The target is a phage protein with this sequence: MFALQNKNTKQIMKVSYYFTNSDAGVEFDSQGDYFYLENDREELKKLLEFYREEGKITQFDDYPECGVGELDGYEIVEIELVVK

The starting antibody Fv, numbered sequentially along each chain, is: VH: QVQLLESGGKLVKPGGSLRLSCAASGFFFKLNNMIWIRQAPGKGLEWISYIYFYDDRPIYADSLMGRFTISRDNAKNSLYLQMNSLRTEDTAVYYCARRSLRRSRSTGILIISDHWGQGTLVTVSS VL: DIVMTQSPLSLPVTPGEPASISCRSSQSLLDSKGNNYLEWYLQKPGQSPQLLIYLASNRASGVPDRFSGSGSGTDFTLKISRVEAEDAGVYYCMQAYDEQNTFGGGTKVEIK

Predicted structure:
């Protein structure tokens, strides 16, 4: 299991989901309710390469009034679930 | 620059099958909903299929009568439409589209945007 | 399916004059939160469609403020305050209330 971790704060990147009757949306949000986790490290590499190579183009349109996830300073880490 | 490029449209006989592809670039494909819409020559737009990003759950127009299957391959940034038991009324330009749902942080208002490909022509004829 | 009915089918307009397009749905598009799931699209000659209005009255990014949407429930209107030559094309309403979305039949706006 892989995640994005902020190099400075050590926080794991989260997401917020939005729903209408017939649509779903997601954005990267450090204050979100859900951790963004991937089974495949390559998916996170693609995300970071896209974000860095295409400049500030995100998966969501460039609306200044919308929360655009900031991925600068995040790195890929492996996560293990521990049952207490 | 979001780009969507449909391919695979061609002449097919009634009863035949065809798979359309849509190549996506300029956005992180895995986290976006995708849609197929068609337009018969000289006719209006018809929504035909939708696939949710979070669980790949497909939705179809009832008019398709189970003959089409939407799917996606996130590794290849590609959307597919498998069309079976084709009929002459399936003759159309087929568009793929990305539909984005976001929320303004300053107002809380939902924001919807779209991007469409240029379409690929499917002709179903004897 | 929710049936979407547009009028008129064809709308010739003189540049600089207003235009108005009507869309009626067979069921209410208003949810319990007060959202009307009605969208407007424009397909210019030789181009793919583009979103103009979502949630009945919100302009999509880059859409000029001469476009405005109004209405609630089953009756919706798209207005263009002063038509420009670039506004020619076919306008479609679409309901997004049901997961099986449906388009209206279209209104062709022609510049005289």
């Amino acid at each position: 299991m892989f995640a994005l971790q902020n190099k400075n704060t050590k926080q794991i990147m989260k997401v917020s989901y939005y729903f209408t009757n017939s649509d779903a949306g997601v954005e990267f949000d450090s204050q979100g309710d859900y951790f963004y986790l991937e089974n495949d490290r390559e998916e996170l590499k693609k995300l970071l390469e896209f974000y860095r190579e295409e400049g500030k183009i995100t998966q969501f349109d460039d609306y200044p009034e919308c929360g655009v996830g900031e991925l600068d300073g995040y790195e890929i880490v492996e996560i293990e679930l521990v049952v207490k | 620059q979001v780009q969507l490029l449909e391919s695979g449209g061609k002449l097919v006989k009634p009863g035949g099958s065809l798979r359309l592809s849509c190549a996506a670039s300029g956005f992180f494909f895995k986290l976006n909903n995708m849609i197929w819409i068609r337009q018969a020559p000289g006719k209006g737009l018809e929504w035909i299929s939708y696939i949710y990003f979070y669980d790949d759950r497909p939705i179809y127009a009832d008019s398709l009568m189970g003959r089409f299957t939407i799917s996606r391959d996130n590794a290849k940034n590609s959307l597919y439409l498998q069309m079976n038991s084709l009929r002459t009324e399936d003759t159309a330009v087929y568009y793929c589209a990305r539909r984005s749902l976001r929320r303004s942080r300053s107002t809380g208002i939902l924001i919807i945007s779209d991007h469409w490909g240029q379409g690929t022509l499917v002709t179903v004829s004897s | 399916d929710i049936v979407m009915t547009q009028s008129p089918l064809s709308l010739p307009v003189t540049p600089g004059e207003p235009a108005s397009i009507s869309c009626r749905s067979s069921q209410s598009l208003l949810d319990s939160k007060g959202n009307n799931y009605l969208e407007w699209y424009l397909q210019k000659p030789g181009q793919s469609p583009q979103l103009l209005i979502y949630l009945a009255s919100n302009r999509a990014s880059g859409v000029p403020d001469r476009f405005s949407g109004s209405g609630s429930g089953t009756d919706f209107t798209l207005k263009i305050s002063r038509v420009e030559a670039e506004d020619a094309g076919v306008y479609y309403c679409m309901q997004a209330y049901d997961e099986q979305n449906t388009f209206g039949g279209g209104t062709k706006v022609e510049i005289k």

The structures here are computed, so every effect on binding is a prediction and not a measurement.

With the starting design as the current lead, what follows from changing heavy-chain Arg98 to Pro, Ser104 to Thr, Arg105 to Tyr and Ser106 to Arg? Arg105 shares a backbone hydrogen bond with target Glu65, while the others only graze the target.

Predicted affinity is about the same. Thr104, Tyr105 and Arg106 all rest against target Glu65, and Pro98 stays marginal, suggesting that these positions accept varied side chains in this pose.

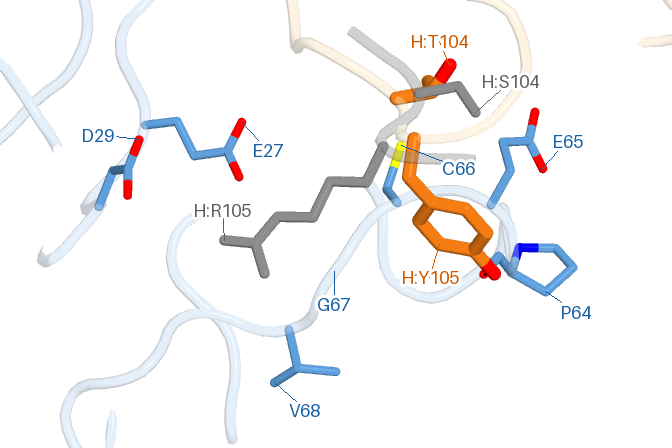
Heavy-chain Arg105 to Tyr and Ser104 to Thr near target Pro64 and Glu65, with old side chains gray, new ones orange and target residues blue. Here and below, any dashes link polar atoms that lie close in one sampled model; the text follows the consensus of the predictions, so the two can differ.

Heavy-chain Asn33 hydrogen-bonds to target Ala24, Tyr50 to target Ser22 and Asp23, and Ser113 to target Asp61, while Ser106 grazes target Glu65. What comes of Asn33 to Asp, Tyr50 to Phe, Ser106 to Glu and Ser113 to Gly?

Predicted binding hardly changes. Asp33 keeps its bond, but the other three make little or no contact. New light-chain bonds to target Ser22 may compensate.

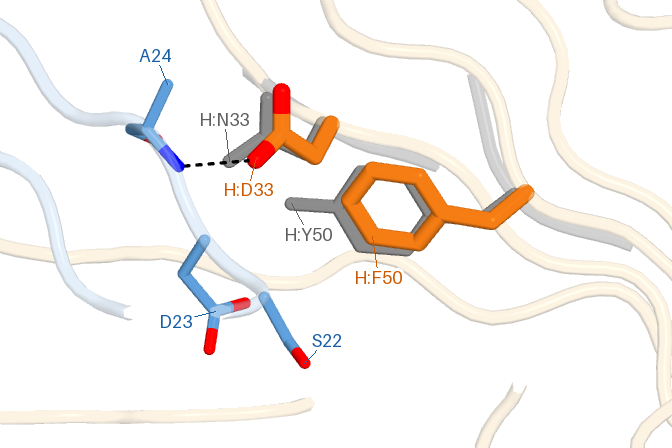
Heavy-chain Asn33 to Asp and Tyr50 to Phe beside target Ser22, Asp23 and Ala24.

What if those bonding partners of target Ala24 and Asp61 grow instead, through heavy-chain Asn33 to Trp and Ser113 to Arg?

This mutant is predicted to impair binding. Arg113 gains a salt bridge to target Asp62, but Trp33 loses the Ala24 bond, and heavy-chain Tyr50 loses its bond to target Asp23. The bulky indole may crowd this polar patch.

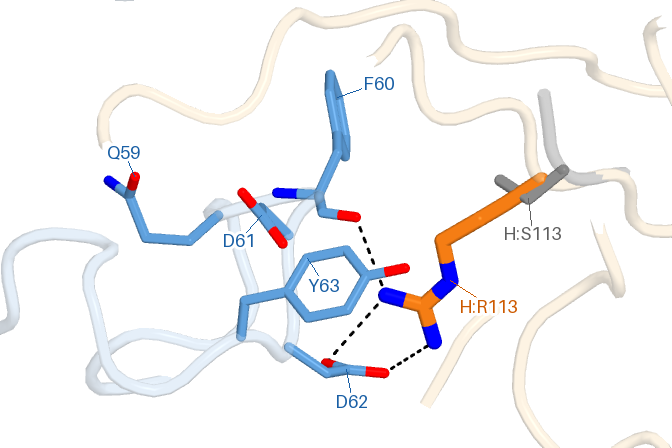
Heavy-chain Ser113 to Arg near target Asp61, Asp62 and Tyr63.

Heavy-chain Phe28 lies against target Lys46 and Leu47, and heavy-chain Leu101 covers target Tyr18 through Thr20 and Asp23 through Gly25. How do Phe28 to Arg and Leu101 to Arg fare?

Predicted affinity is far lower, and no reliable pose emerges from which to read contacts. Burying charge at two hydrophobic contacts is plausibly costly, though either substitution could dominate.

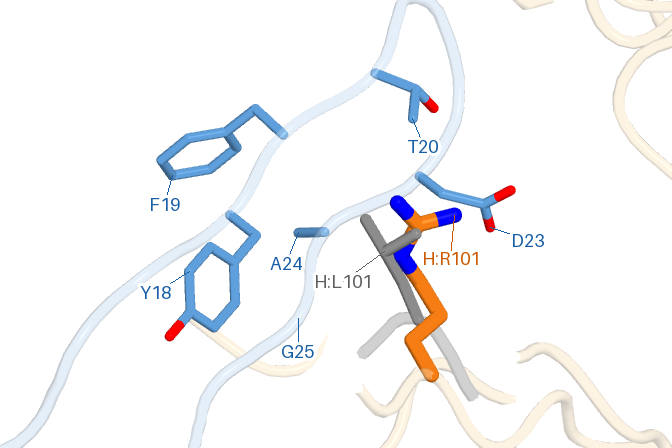
Heavy-chain Leu101 to Arg, overlaid on the earlier pose, near target Tyr18, Asp23 and Ala24.

What happens with heavy-chain Tyr52 to Gly and Arg103 to His? The tyrosine lies along target Ser22 through Ala24, and the arginine against target Tyr18.

The pair is predicted to improve binding and becomes the current lead. Gly52 makes no lasting contact, while His103 retains Tyr18 and bonds through its backbone to target Glu27. Neighboring heavy-chain Arg102 gains a salt bridge to Glu27 and a bond to target Cys66. The loop may seat better, but neither substitution can be credited alone.

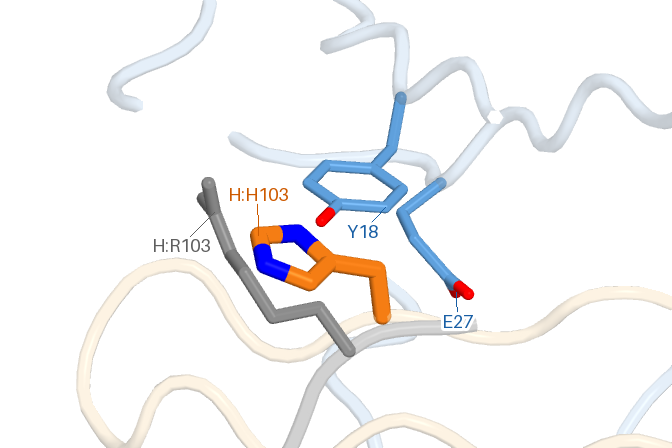
Heavy-chain Arg103 to His with target Tyr18 and Glu27.

How does the new lead respond to heavy-chain Ser100 to Arg and Leu101 to Glu, plus light-chain Asp98 to Val and Glu99 to Leu? Leu101 covers target Asp23 through Gly25, Ser100 brushes target Phe60, and the light-chain pair brushes target Ser22.

Predicted affinity is much lower. Glu101 makes several hydrogen bonds but puts negative charge beside target Asp23. That repulsion may outweigh both those bonds and the packing of Arg100 against target Phe60.

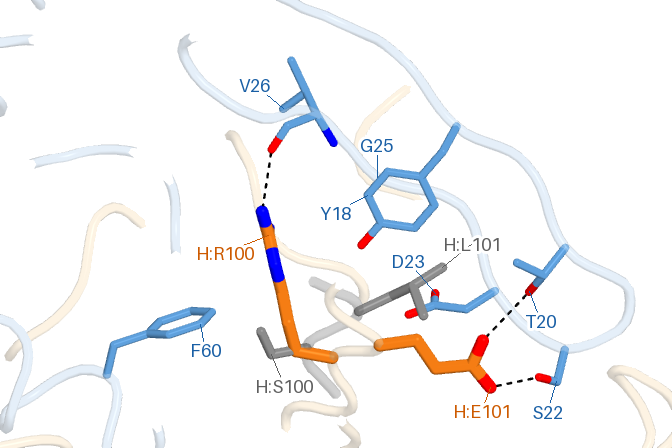
Heavy-chain Leu101 to Glu and Ser100 to Arg near target Thr20, Asp23 and Phe60.

Heavy-chain Phe53 covers target Tyr17 and Ala24 through Val26, while heavy-chain Arg102 engages target Glu27, Phe60 and Cys66. What do Phe53 to Asn and Arg102 to Ser do?

They are predicted to impair binding, and the pose shifts. Asn53 bonds to target Ala24 and Ser102 to target Glu27, probably a poor exchange for aromatic packing and a salt bridge.

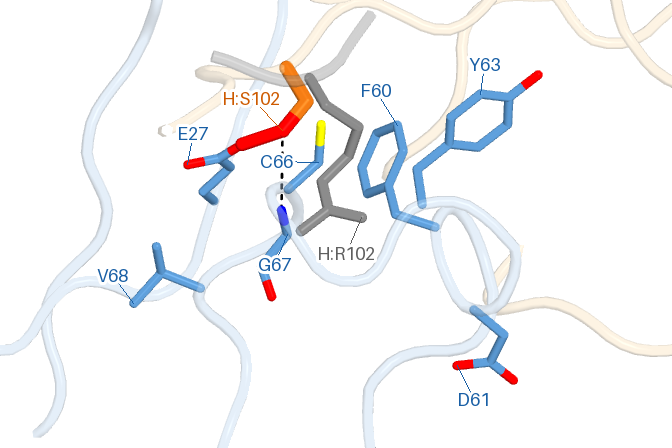
Heavy-chain Arg102 to Ser near target Glu27, Phe60 and Cys66.

What about heavy-chain Asn33 to His, Ser100 to Gly and Arg105 to Glu, with light-chain Glu99 to Asp? Asn33 bonds to target Asp23 and Ala24, and Arg105 now salt-bridges target Asp29 and bonds to target Gln31. The other two make only glancing contact.

Predicted affinity is far lower. His33 preserves both bonds, but Gly100 and Glu105 lose contact and the pose moves. Reversing the charge facing target Asp29 is a likely contributor.

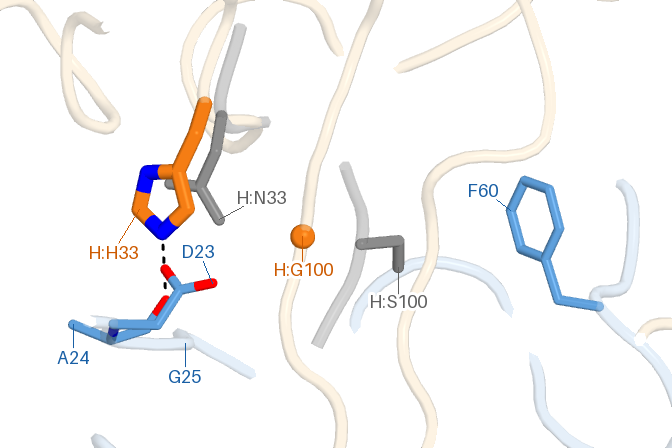
Heavy-chain Asn33 to His and Ser100 to Gly near target Asp23, Ala24 and Phe60.

Light-chain Lys33 hydrogen-bonds to target Tyr18, and light-chain Ser61 touches target Asp62. What is the effect of Lys33 to Glu and Ser61 to Gly?

Predicted affinity holds roughly steady. Glu33 keeps the bond while Gly61 loses contact, so the serine's contact appears dispensable.

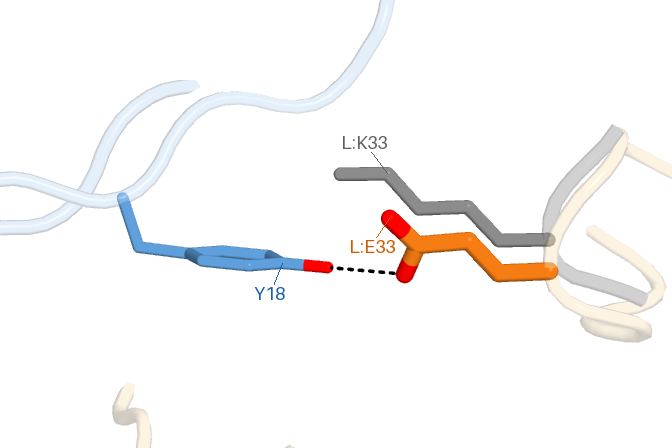
Light-chain Lys33 to Glu beside target Tyr18.

And if light-chain Lys33 to Glu comes with light-chain Ala96 to Ser, where the alanine's backbone bonds to target Ser22?

Little changes in predicted binding. Ser96 keeps the bond, which needs no particular side chain. Glu33 this time leaves target Tyr18, suggesting that this contact matters little.

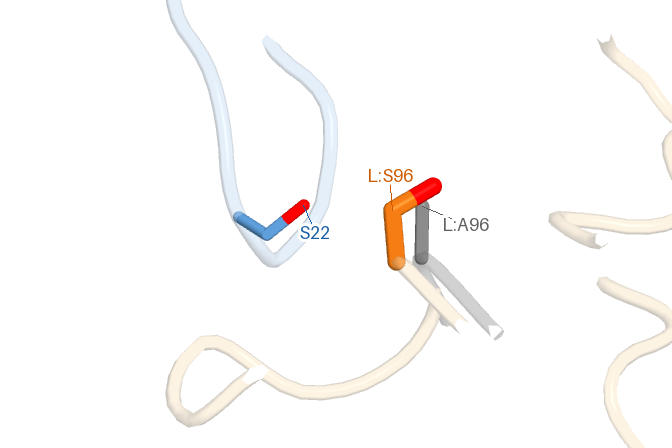
Light-chain Ala96 to Ser beside target Ser22.

Heavy-chain Tyr50 bonds to target Asp23, and heavy-chain Phe53 spans target Tyr17 and Ala24 through Val26. How do Tyr50 to Leu and Phe53 to His compare?

Predicted affinity is lower. Leu50 loses contact, and His53 keeps only target Gly25 and Val26. Since an earlier mutant tolerates losing the Tyr50 hydroxyl, reduced packing may be the larger cost.

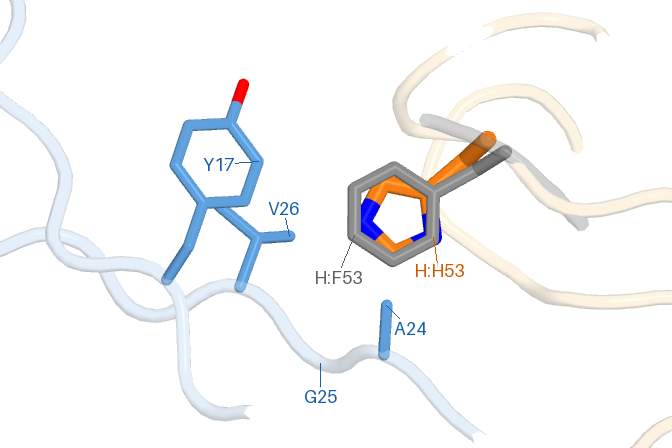
Heavy-chain Phe53 to His with target Tyr17, Ala24, Gly25 and Val26.

What results from heavy-chain His103 to Glu and Arg105 to Asn, given that the histidine meets target Tyr18 and Glu27, and the arginine target Asp29 and Gln31?

The pair is predicted to impair binding. Glu103 retains Tyr18 but loses the Glu27 bond, and Asn105 keeps neither of the arginine's partners. A more negative loop probably suits this acidic surface poorly.

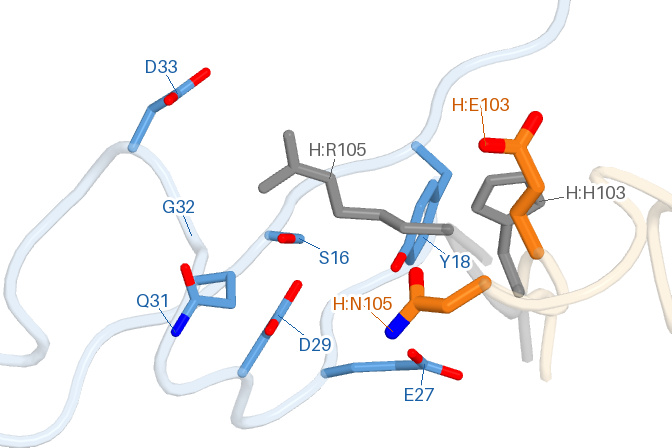
Heavy-chain Arg105 to Asn and His103 to Glu near target Tyr18, Glu27 and Asp29.

Heavy-chain Arg99 and Arg102 salt-bridge target Asp23 and Glu27 respectively, Leu101 covers target Asp23 through Gly25, and His115 skims target Asp61 and Asp62. What follows from heavy-chain Arg99 to Trp, Leu101 to Val, Arg102 to His and His115 to Lys?

The mutant has lower predicted affinity. Trp99, Val101 and His102 all keep contact, but both arginine salt bridges disappear. A new one from Lys115 to target Asp61 apparently cannot replace them.

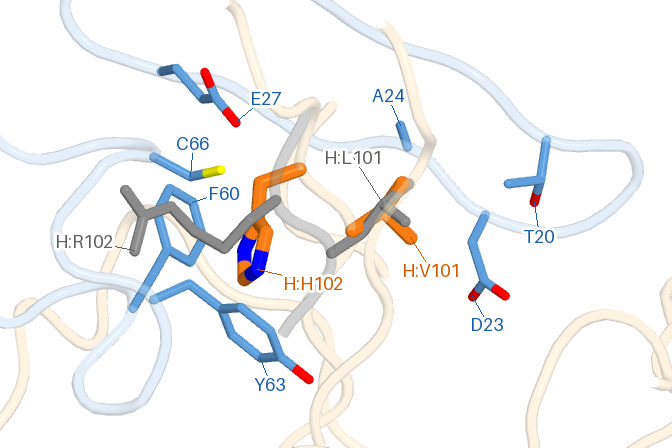
Heavy-chain Arg102 to His and Leu101 to Val near target Asp23, Glu27 and Phe60.

How does exchanging rings play out, with heavy-chain Tyr50 to His and His103 to Tyr? The former bonds to target Asp23, and the latter meets target Tyr18 and Glu27.

Predicted affinity is essentially unchanged. His50 still bonds to Asp23 and Tyr103 keeps both partners, so either polar ring seems to serve.

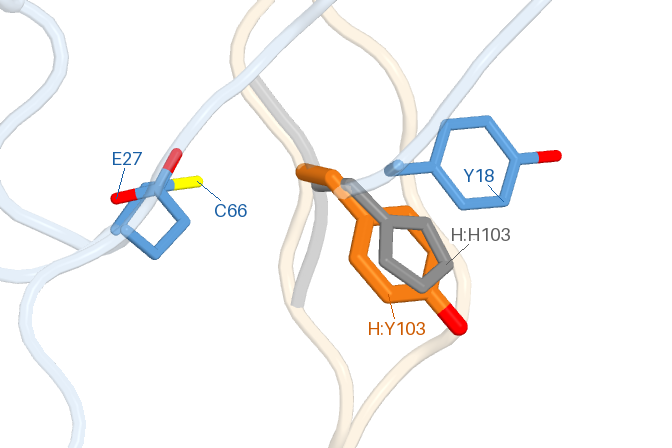
Heavy-chain His103 to Tyr near target Tyr18, Glu27 and Cys66.

What comes of heavy-chain Leu31 to Met and Leu110 to Ala, with light-chain Ser61 to Asn and Ala96 to Phe? Leu31 nestles among target Val26, Phe28 and Tyr36, and the others meet target Tyr18, Asp62 and Ser22 respectively.

Together they are predicted to impair binding. Met31 and Phe96 keep their contacts, Ala110 and Asn61 lose theirs, and the pose shifts. Lost packing against target Tyr18 may contribute, but the contacts single out no cause.

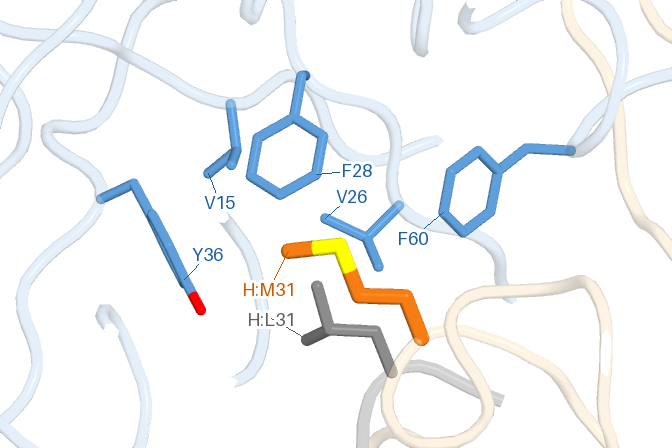
Heavy-chain Leu31 to Met among target Val26, Phe28 and Tyr36.

What about heavy-chain Arg99 to Gln, Ser100 to Arg, Arg102 to Lys and Leu110 to Ile? The original arginines pair with target Asp23 and Glu27, the serine grazes target Phe60, and the leucine touches target Tyr18.

Predicted affinity is much lower, with a shifted pose. Lys102 keeps its salt bridge but Gln99 cannot, while Arg100 and Ile110 leave their former partners. Losing the charge pair with target Asp23 is one plausible cause.

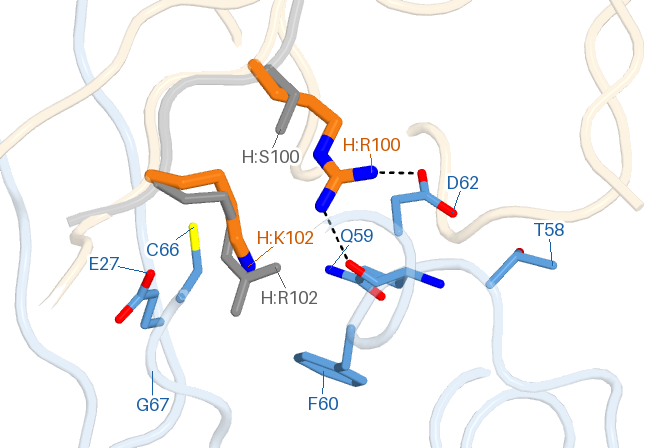
Heavy-chain Arg102 to Lys and Ser100 to Arg near target Glu27, Thr58 and Phe60.

Heavy-chain Tyr54 rests on target Tyr17 and Phe19, and heavy-chain Leu101 on target Asp23 through Gly25. What do Tyr54 to Phe and Leu101 to Ile change?

Predicted binding stays comparable. Phe54 keeps both partners, suggesting that the hydroxyl is unnecessary. Ile101 retains only target Asp23, but its similar size and hydrophobicity seem sufficient.

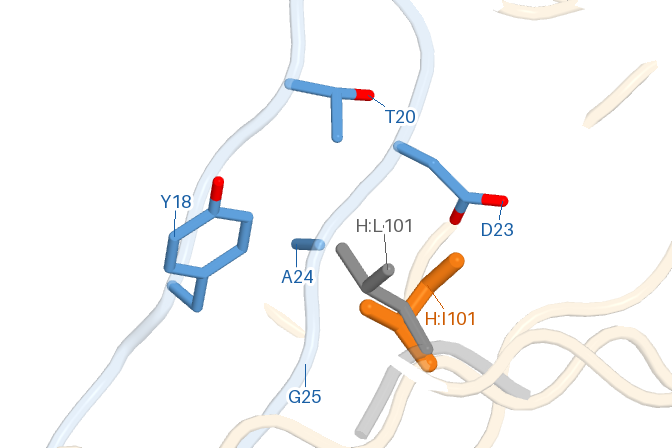
Heavy-chain Leu101 to Ile near target Asp23, Ala24 and Gly25.

How does the current lead take heavy-chain Lys30 to Arg, Tyr54 to Phe, Asp55 to Pro and Ser100 to Phe? Lys30 salt-bridges target Glu38 and touches Glu43, Tyr54 meets target Tyr17 and Phe19, Asp55 has no lasting contact, and Ser100 grazes target Phe60.

Predicted affinity is higher, and this mutant becomes the current lead. Arg30 keeps the salt bridge, Phe54 retains Tyr17, and Pro55 stays off the target. Phe100 now lies against target Gln59 and Phe60. That added packing may explain the gain, although no mutant isolates it.

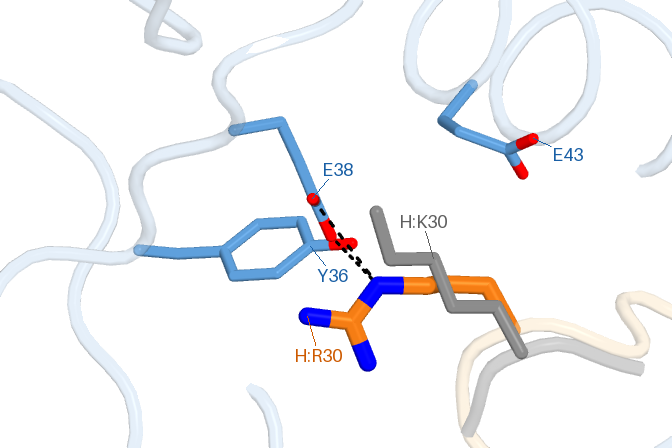
Heavy-chain Lys30 to Arg near target Tyr36, Glu38 and Glu43.

This lead is the best design overall: VH: QVQLLESGGKLVKPGGSLRLSCAASGFFFRLNNMIWIRQAPGKGLEWISYIGFFPDRPIYADSLMGRFTISRDNAKNSLYLQMNSLRTEDTAVYYCARRFLRHSRSTGILIISDHWGQGTLVTVSS VL: DIVMTQSPLSLPVTPGEPASISCRSSQSLLDSKGNNYLEWYLQKPGQSPQLLIYLASNRASGVPDRFSGSGSGTDFTLKISRVEAEDAGVYYCMQAYDEQNTFGGGTKVEIK

It carries heavy-chain Lys30 to Arg, Tyr52 to Gly, Tyr54 to Phe, Asp55 to Pro, Ser100 to Phe and Arg103 to His. Its predicted affinity is higher than the starting design's, and its interface is modeled with moderate confidence.

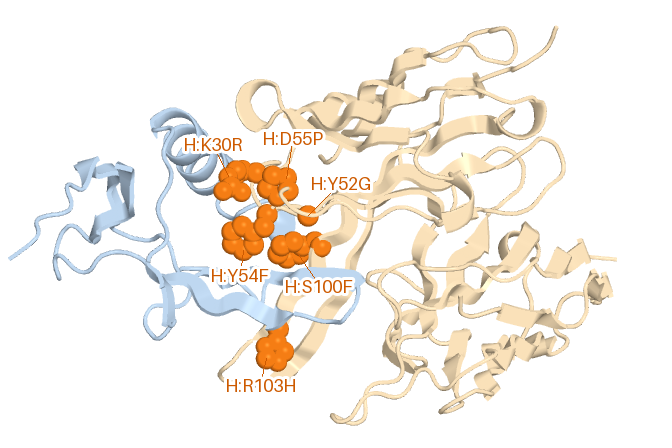
The final complex, with the target pale blue, the binder pale orange and side chains that differ from the start as orange spheres.

The predictions favor a heavy chain that meets the target's acidic residues with positive charge: Arg99 at target Asp23, Arg102 at target Glu27, Arg105 at target Asp29, and Lys30 or Arg30 at target Glu38. They also favor hydrophobic packing, with heavy-chain Phe28 on the target helix around Leu47, heavy-chain Leu31 and Phe53 around target Val26, heavy-chain Phe100 on target Phe60, and leucine or isoleucine at heavy-chain 101. A polar ring suits heavy-chain 103, and a compact hydrogen-bonding residue suits heavy-chain 33. The light-chain contacts, several made through the backbone, appear more tolerant.

Because the substitutions come in groups, each preference is an inference. With that caution, the predictions argue against charge at heavy-chain 101, acidic residues at heavy-chain 103 and 105, arginine at heavy-chain 100, smaller polar replacements for heavy-chain Phe53, and giving up the salt bridges to target Asp23 and Glu27.